The binder covered a mostly helical patch of repair DNA polymerase X from African swine fever virus, where exposed hydrophobic side chains lay beside a row of positive charges. All structures and outcomes here reflect a computed view of the interface rather than laboratory measurements.

Target sequence: MLTLIQGKKIVNHLRSRLAFEYNGQLIKILSKNIVAVGSLRREEKMLNDVDLLIIVPEKKLLKHVLPNIRIKGLSFSVKVCGERKCVLFIEWEKKTYQLDLFTALAEEKPYAIFHFTGPVSYLIRIRAALKKKNYKLNQYGLFKNQTLVPLKITTEKELIKELGFTYRIPKKRL

Starting minibinder, 64 residues: DLTRQLRFIAKQFGIDDEADVILDLAEDYGKPRELERFVRREIRRGVSDPEEFRRELADFFARQ

The predicted pose of the binder on its target:
């Protein structure tokens, strides 16, 4: 458990310190490809964990980023890790906190941000409304008849409006 | 079977159209077994109020 202020400090510290090992080389994860999501993005007063979404620029890197994640100058242990989700315990100012890392490809970014920001009660209503119109929304895209529906959008805000919903800032999503 | 249990509760509360979405969300978050344990607990407790179930479900996902 940590405060919103503590969560923001941890994220700020991490933005220049994430990297992954690929073919014997350490590749930095650029701050522009790190998005705070979850309860931190919703600005909840108390957080259970810190949730970060990492935008992976190439599909071939997806299987390497999280399994080979490195954090400069921070001790951590891995609880569970796959290519799309990794749960870490980090040591921050003499305390242990949970850090959840997720990945998305560039084309998935607005869908992933929407999904991982939640809250889940809000996602349930949105997804159910789309299902009544025979659409399936998830963190990867919008689908109809199991086929990706190409939307001309680049941001979460554009996605939400294109889906026919009122944009609400993360802390007001209920 | 989790699917049957969740659909049974969803019918009881008039939220059938949300049952498949809830199953998909638990899978998308990588928490299908945790959802199963939650649903079994709600059945054992005899939850009969739809708003209480929705609040408990929201709390379940907020802790994941």

Target V120, L123 and I124 formed the hydrophobic surface, met by V21, I22, L25 and Y29 from the binder's second helix and F61 from its fourth. Binder D17, D20 and D28 formed salt bridges with target K132, K131 and R127, respectively. Throughout, residues numbered up to 64 are the binder's, and higher numbers are the target's. Each mutant was made from, and compared with, the parent sequence, meaning the best design up to that point.

## Mutant 1

L25I slightly improved predicted binding and was carried forward. In the second helix, isoleucine preserved leucine's contacts with target L123, I124 and R127 and also reached V120, while binder D20 lost its close fit against target K131. The two side chains are equal in size, so isoleucine's shape may have suited this hydrophobic surface a little better.

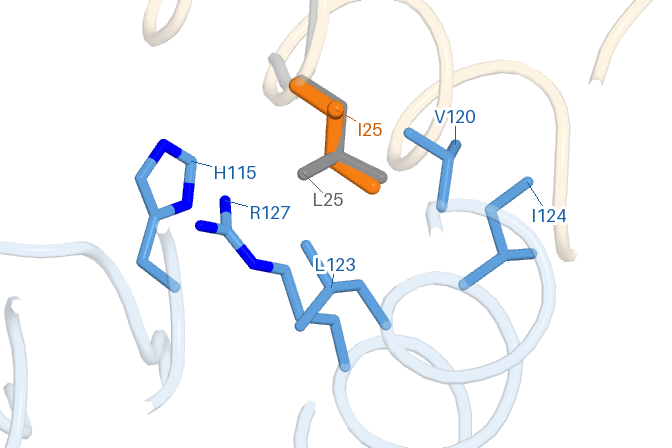
L25I beside target H115, V120, L123, I124 and R127, with the old side chain gray, the new one orange and target residues blue. Throughout, dashed lines are the polar contacts of just the one model drawn; the text goes by what most predictions agree on, which may be fewer bonds.

## Mutant 2

Together, V21A, D28E, A58D and Q64H reduced predicted binding, and none was kept. The smaller A21 touched target I124 but no longer R127 or A128. E28 retained the R127 salt bridge but left Q139. In the fourth helix, D58 gained hydrogen bonds to target V120 and S121, and the backbone of terminal H64 bonded to K85. Lost packing, or a new approach of binder R54 to the like-charged target R125, may have outweighed these additions.

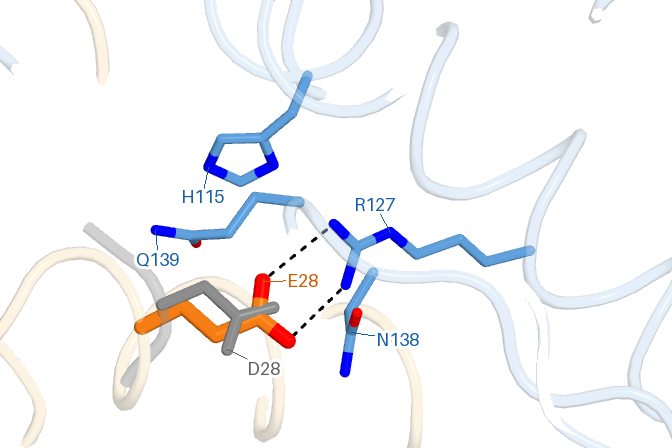
D28E with target H115, R127, N138 and Q139.

## Mutant 3

The predicted effect of L57Y and F61L, both in the fourth helix, was negative, so the parent sequence stood. Previously, L57 had grazed target I124 and F61 had rested against V120. The mutant could not be placed reliably, leaving its contacts unknown. A bulkier, more polar residue at 57 or loss of the ring at 61 could have disturbed hydrophobic packing.

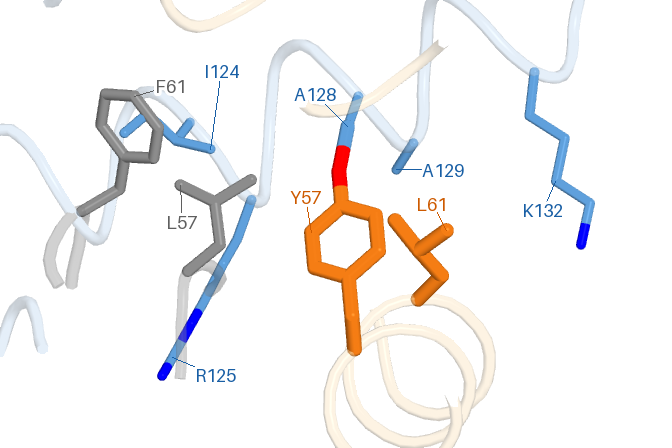
F61L and L57Y, with the old binder overlaid on the new pose, near target I124, R125, A128, A129 and K132.

## Mutant 4

D28E with A58D left predicted binding unchanged and was not retained. E28 maintained aspartate's contacts with target R127 and Q139 and added H115. Unlike alanine, D58 hydrogen-bonded to V120 and S121, but binder I25 lost target L123 and I124, possibly cancelling the gains. The comparison suggested that V21A, Q64H or both had contributed to the decline in mutant 2.

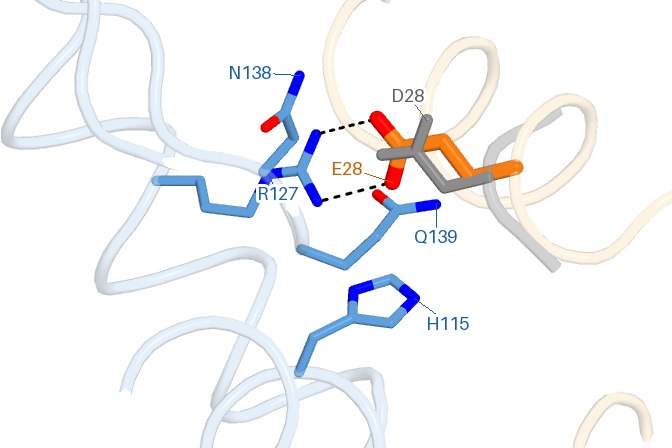
D28E near target H115, R127, N138 and Q139.

## Mutant 5

On its own, D28E had a neutral predicted effect, and the parent sequence stayed. The longer acid again reached target H115 while holding R127 and Q139. Elsewhere, binder D20 and F61 settled against target K131 and I124, respectively, and D17 lost its salt bridge to K132. Either acid appeared to be an adequate partner for R127.

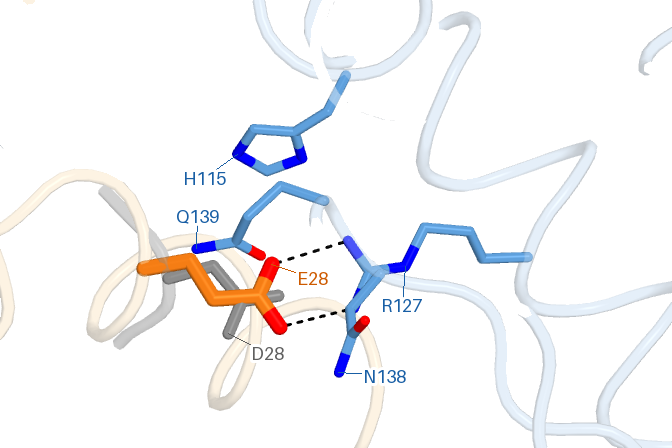
D28E alongside target H115, R127, N138 and Q139.

## Mutant 6

Predicted binding was greatly reduced by D20T, D28Q, Y29L and Q64N, which were discarded. In the parent sequence, D20 and D28 had paired with target K131 and R127. Y29 had lain against H115 and V120 and hydrogen-bonded with H115 and K85, while Q64 had no lasting contact. No dependable arrangement emerged for the mutant. Removing acids opposite a positive surface was a plausible cause, although the mutations could not be separated.

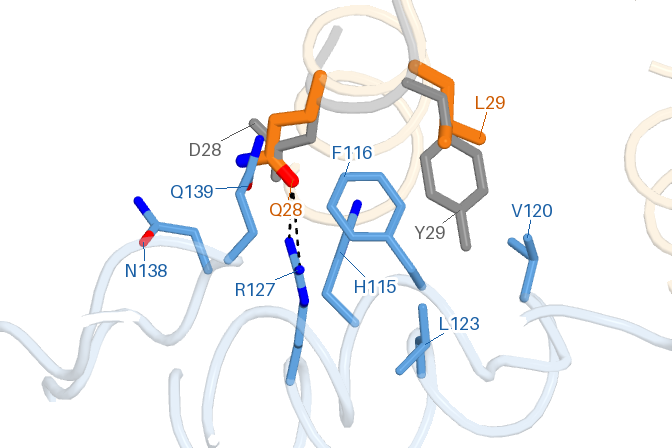
Y29L and D28Q with target H115, F116, V120, L123, R127, N138 and Q139.

## Mutant 7

Combining D1G, D28E and A58D made no appreciable difference to predicted binding, and the set was dropped. The terminal position 1 engaged the target neither before nor after. E28 kept only the R127 salt bridge, and D58 again bonded to V120 and S121. These bonds may have been offset as I25 withdrew from target L123 and I124, Y29 lost its bond to H115, and R54 approached the positive R125.

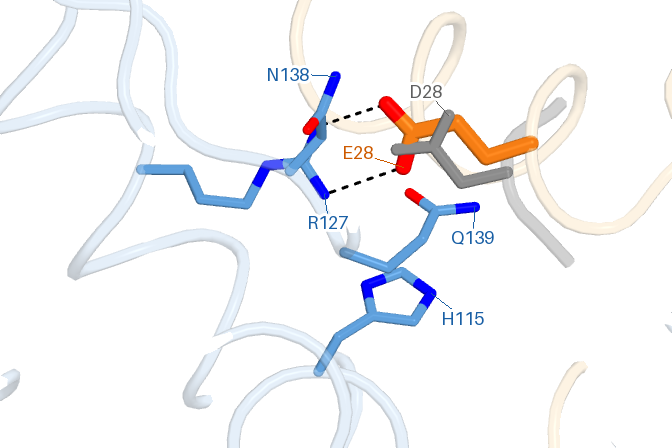
D28E and target H115, R127, N138 and Q139.

## Mutant 8

With Q64H alone, predicted binding was unchanged, as was the parent sequence. Neither glutamine nor histidine at the binder's end engaged the target consistently. Binder K31 moved away from the similarly charged target K85, without evident benefit.

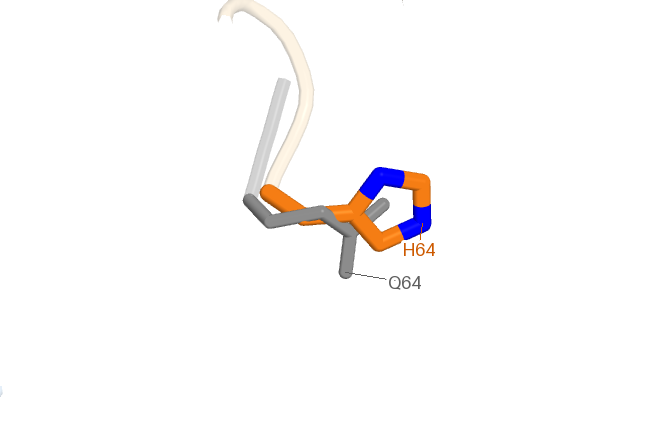
Q64H, with no target residue near enough to be drawn.

## Mutant 9

Q12R, D28E, Y29S and A58D improved predicted binding, and all entered the parent sequence. Position 12, in the first helix, stayed off the interface, and the small S29 gave up tyrosine's contacts with target K85, H115 and V120. E28 paired with R127, while D58 hydrogen-bonded to S121 and to the backbone of V120 and S121. Binder D24 replaced D20 as the partner of target K131. Because D28E with A58D had been neutral, the gain probably required Q12R, Y29S or both, though the contacts did not show why.

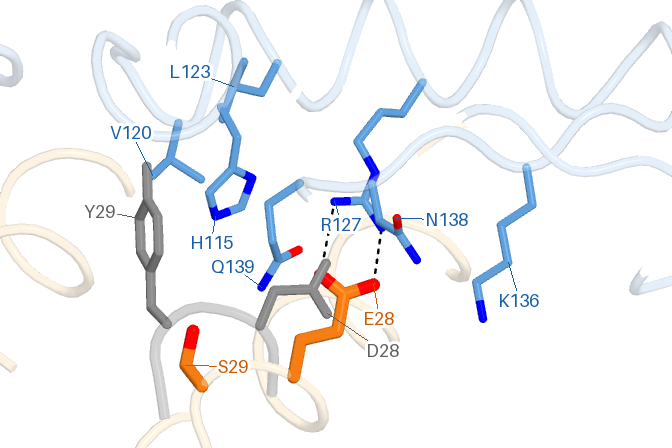
D28E and Y29S with target H115, V120, L123, R127, K136, N138 and Q139.

## Mutant 10

The pair F13L and D58N had a positive predicted effect and was carried forward. Position 13, in the first helix, made no persistent target contact with either side chain. N58 preserved aspartate's hydrogen bonds to target V120 and S121 but fitted less closely against S121. Nothing at the interface explained the gain, which might have come from altered packing within the binder.

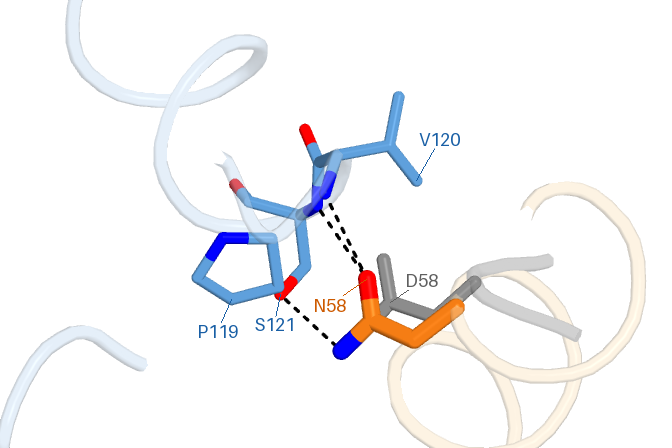
D58N beside target P119, V120 and S121.

## Mutant 11

Predicted binding was unchanged after Q5P, I25F and N58D, so none was adopted. Where I25 had touched target I124 and R127, the larger F25 also reached H115, V120 and L123. D58 regained close contact with S121, and target K131 switched back from binder D24 to D20. Position 5 remained off the interface, but proline tends to disrupt helices, so opposing effects may have been hidden in this result.

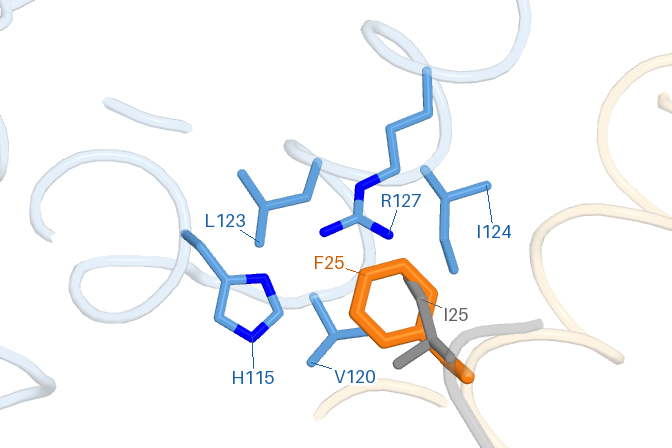
I25F with target H115, V120, L123, I124 and R127.

## Mutant 12

Q5L, E28D and N58A had a strongly negative predicted effect and were rejected. A58, lacking a polar side chain, lost the hydrogen bonds to target V120 and S121 and only brushed S121. The binder shifted, with D28 keeping R127 and gaining H115 and Q139, while D17 and E18 left target K132 and I124. Position 5 still made no contact. Since the two acids at 28 had earlier been interchangeable, loss of an anchor at 58 seemed the likeliest cause, though it was not isolated.

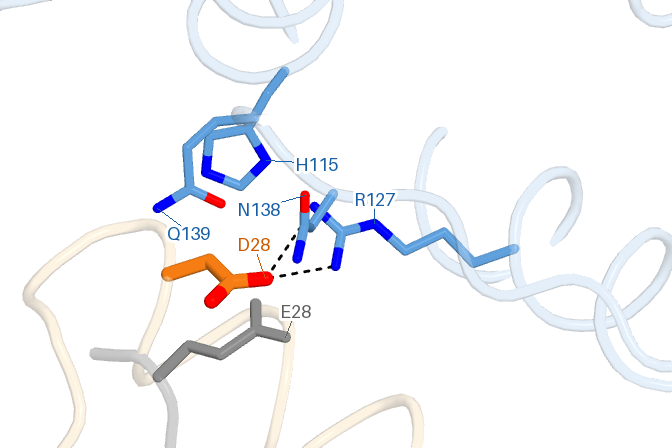
E28D near target H115, R127, N138 and Q139.

## Mutant 13

The reversion N58D improved predicted binding slightly and was kept. Aspartate made the same hydrogen bonds as asparagine and sat more snugly against target S121. A negative charge may suit this site, since backbone amides near the start of a helix readily donate hydrogen bonds to a carboxylate. The new parent sequence differed from mutant 9 only by F13L, which pointed to that mutation as the source of the gain in mutant 10.

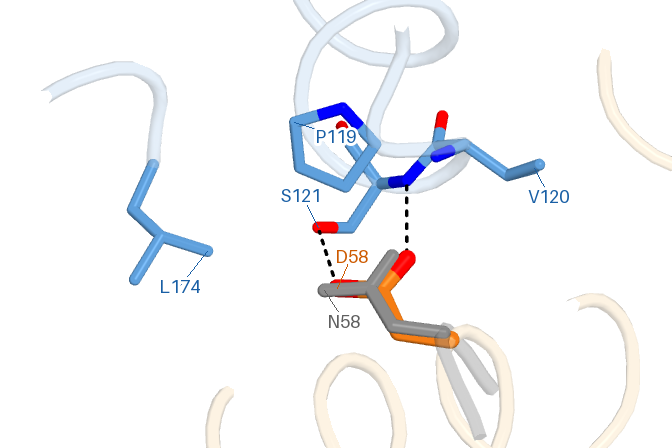
N58D beside target P119, V120, S121 and L174.

## Mutant 14

V21A was neutral for predicted binding and was not taken forward. Alanine held target I124 but lost valine's contacts with R127 and A128, and binder I25 slipped off I124. Meanwhile, D20 and E28 gained contact with target K131 and Q139, respectively. Valine's extra bulk appeared dispensable in this background.

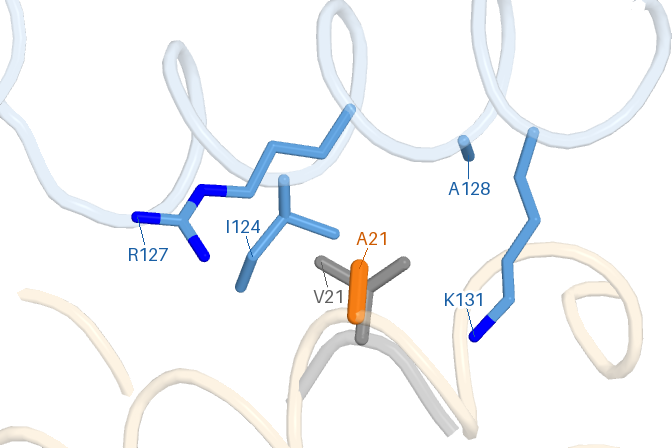
V21A with target I124, R127, A128 and K131.

## Mutant 15

Introduced alone, I25F reduced predicted binding, so isoleucine stayed. The ring added target H115 and L123 to the existing contacts with V120, I124 and R127, and binder Q64 bonded to K85. However, E28 lost its salt bridge to R127, suggesting that extra bulk came at the expense of a neighboring charge pair. In mutant 11 that bridge had survived, and the accompanying N58D may have masked some cost.

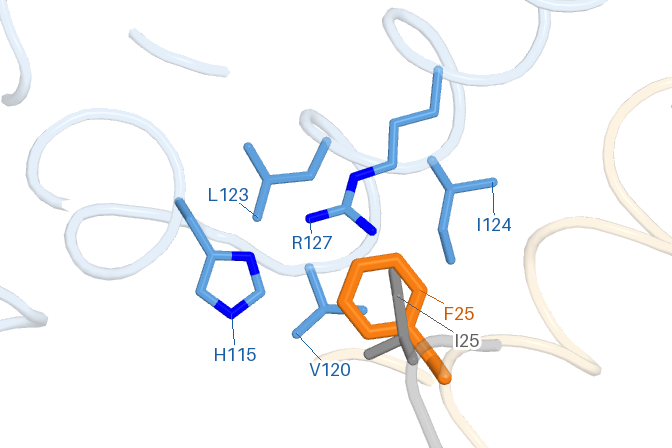
I25F among target H115, V120, L123, I124 and R127.

## Mutant 16

Predicted binding improved with Q5A, V21A and P32E, which joined the parent sequence. As before, A21 retained only target I124, I25 lost I124, and D20 drew against K131. Positions 5 and 32, in the first and third helices, had no stable target contact before or after. Since V21A alone had been neutral, the gain probably involved these other mutations. Adding alanine and removing proline can both stabilize helices, but the contacts offered no explanation.

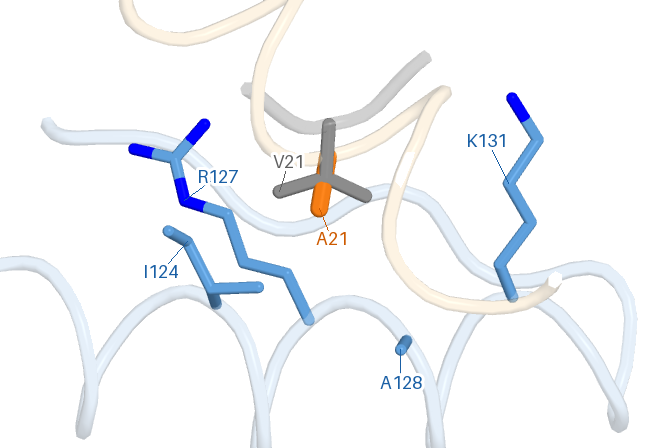
V21A near target I124, R127, A128 and K131.

## Mutant 17

I22R, E28Q and D58T sharply reduced predicted binding and were not kept. In the parent sequence, I22 had leaned on target I124, E28 had paired with R127, and D58 had bonded to V120 and S121. The mutant's placement was too uncertain to assign contacts. Putting arginine at a hydrophobic position while removing two acids probably suited this positive surface poorly, although no single mutation could be blamed.

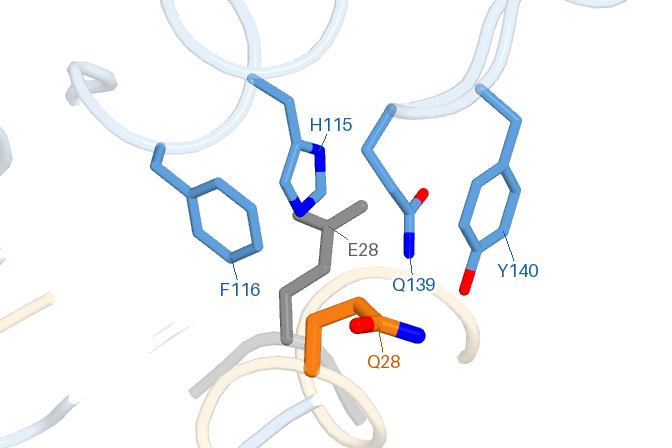
E28Q, with the old binder overlaid on the new pose, near target H115, F116, Q139 and Y140.

## What the predictions favored

Mutant 16 was the best design overall, with predicted binding far above that of the start. It carried Q5A, Q12R, F13L, V21A, L25I, D28E, Y29S, P32E and A58D, and its interface was modelled with confidence.

Final sequence: DLTRALRFIAKRLGIDDEADAILDIAEESGKERELERFVRREIRRGVSDPEEFRRELDDFFARQ

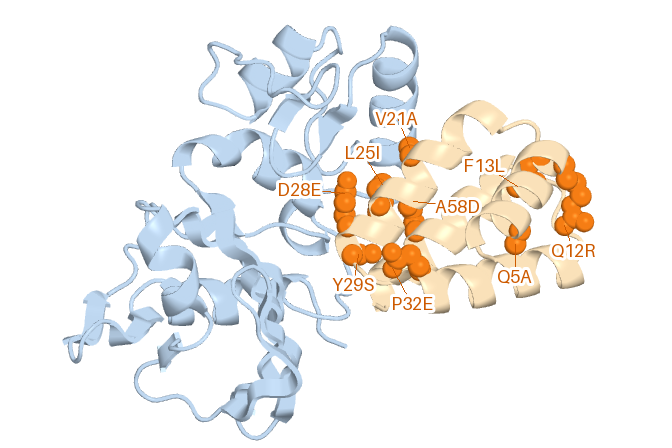
The final complex, with the target pale blue, the binder pale orange and side chains that differ from the start as orange spheres.

The predictions favored a hydrophobic center bordered by acids. Binder A21 and I22, together with E18, covered target I124, while I25 and F61 covered V120. Isoleucine was the preferred side chain tried at 25, alanine sufficed at 21, and the ring at 29 was dispensable. Around this center, D17, D20 and either acid at 28 paired with target K132, K131 and R127. In the later designs, position 58 appeared to need a short hydrogen-bond acceptor facing target V120 and S121, with aspartate slightly ahead of asparagine. Positions away from the interface also mattered, most clearly L13.

The predictions disfavored phenylalanine at 25 despite its wider reach, as well as the joint replacement of L57 and F61. The largest losses came from combinations that removed interface acids, in one case also placing arginine at 22, or that stripped the hydrogen bonds from position 58.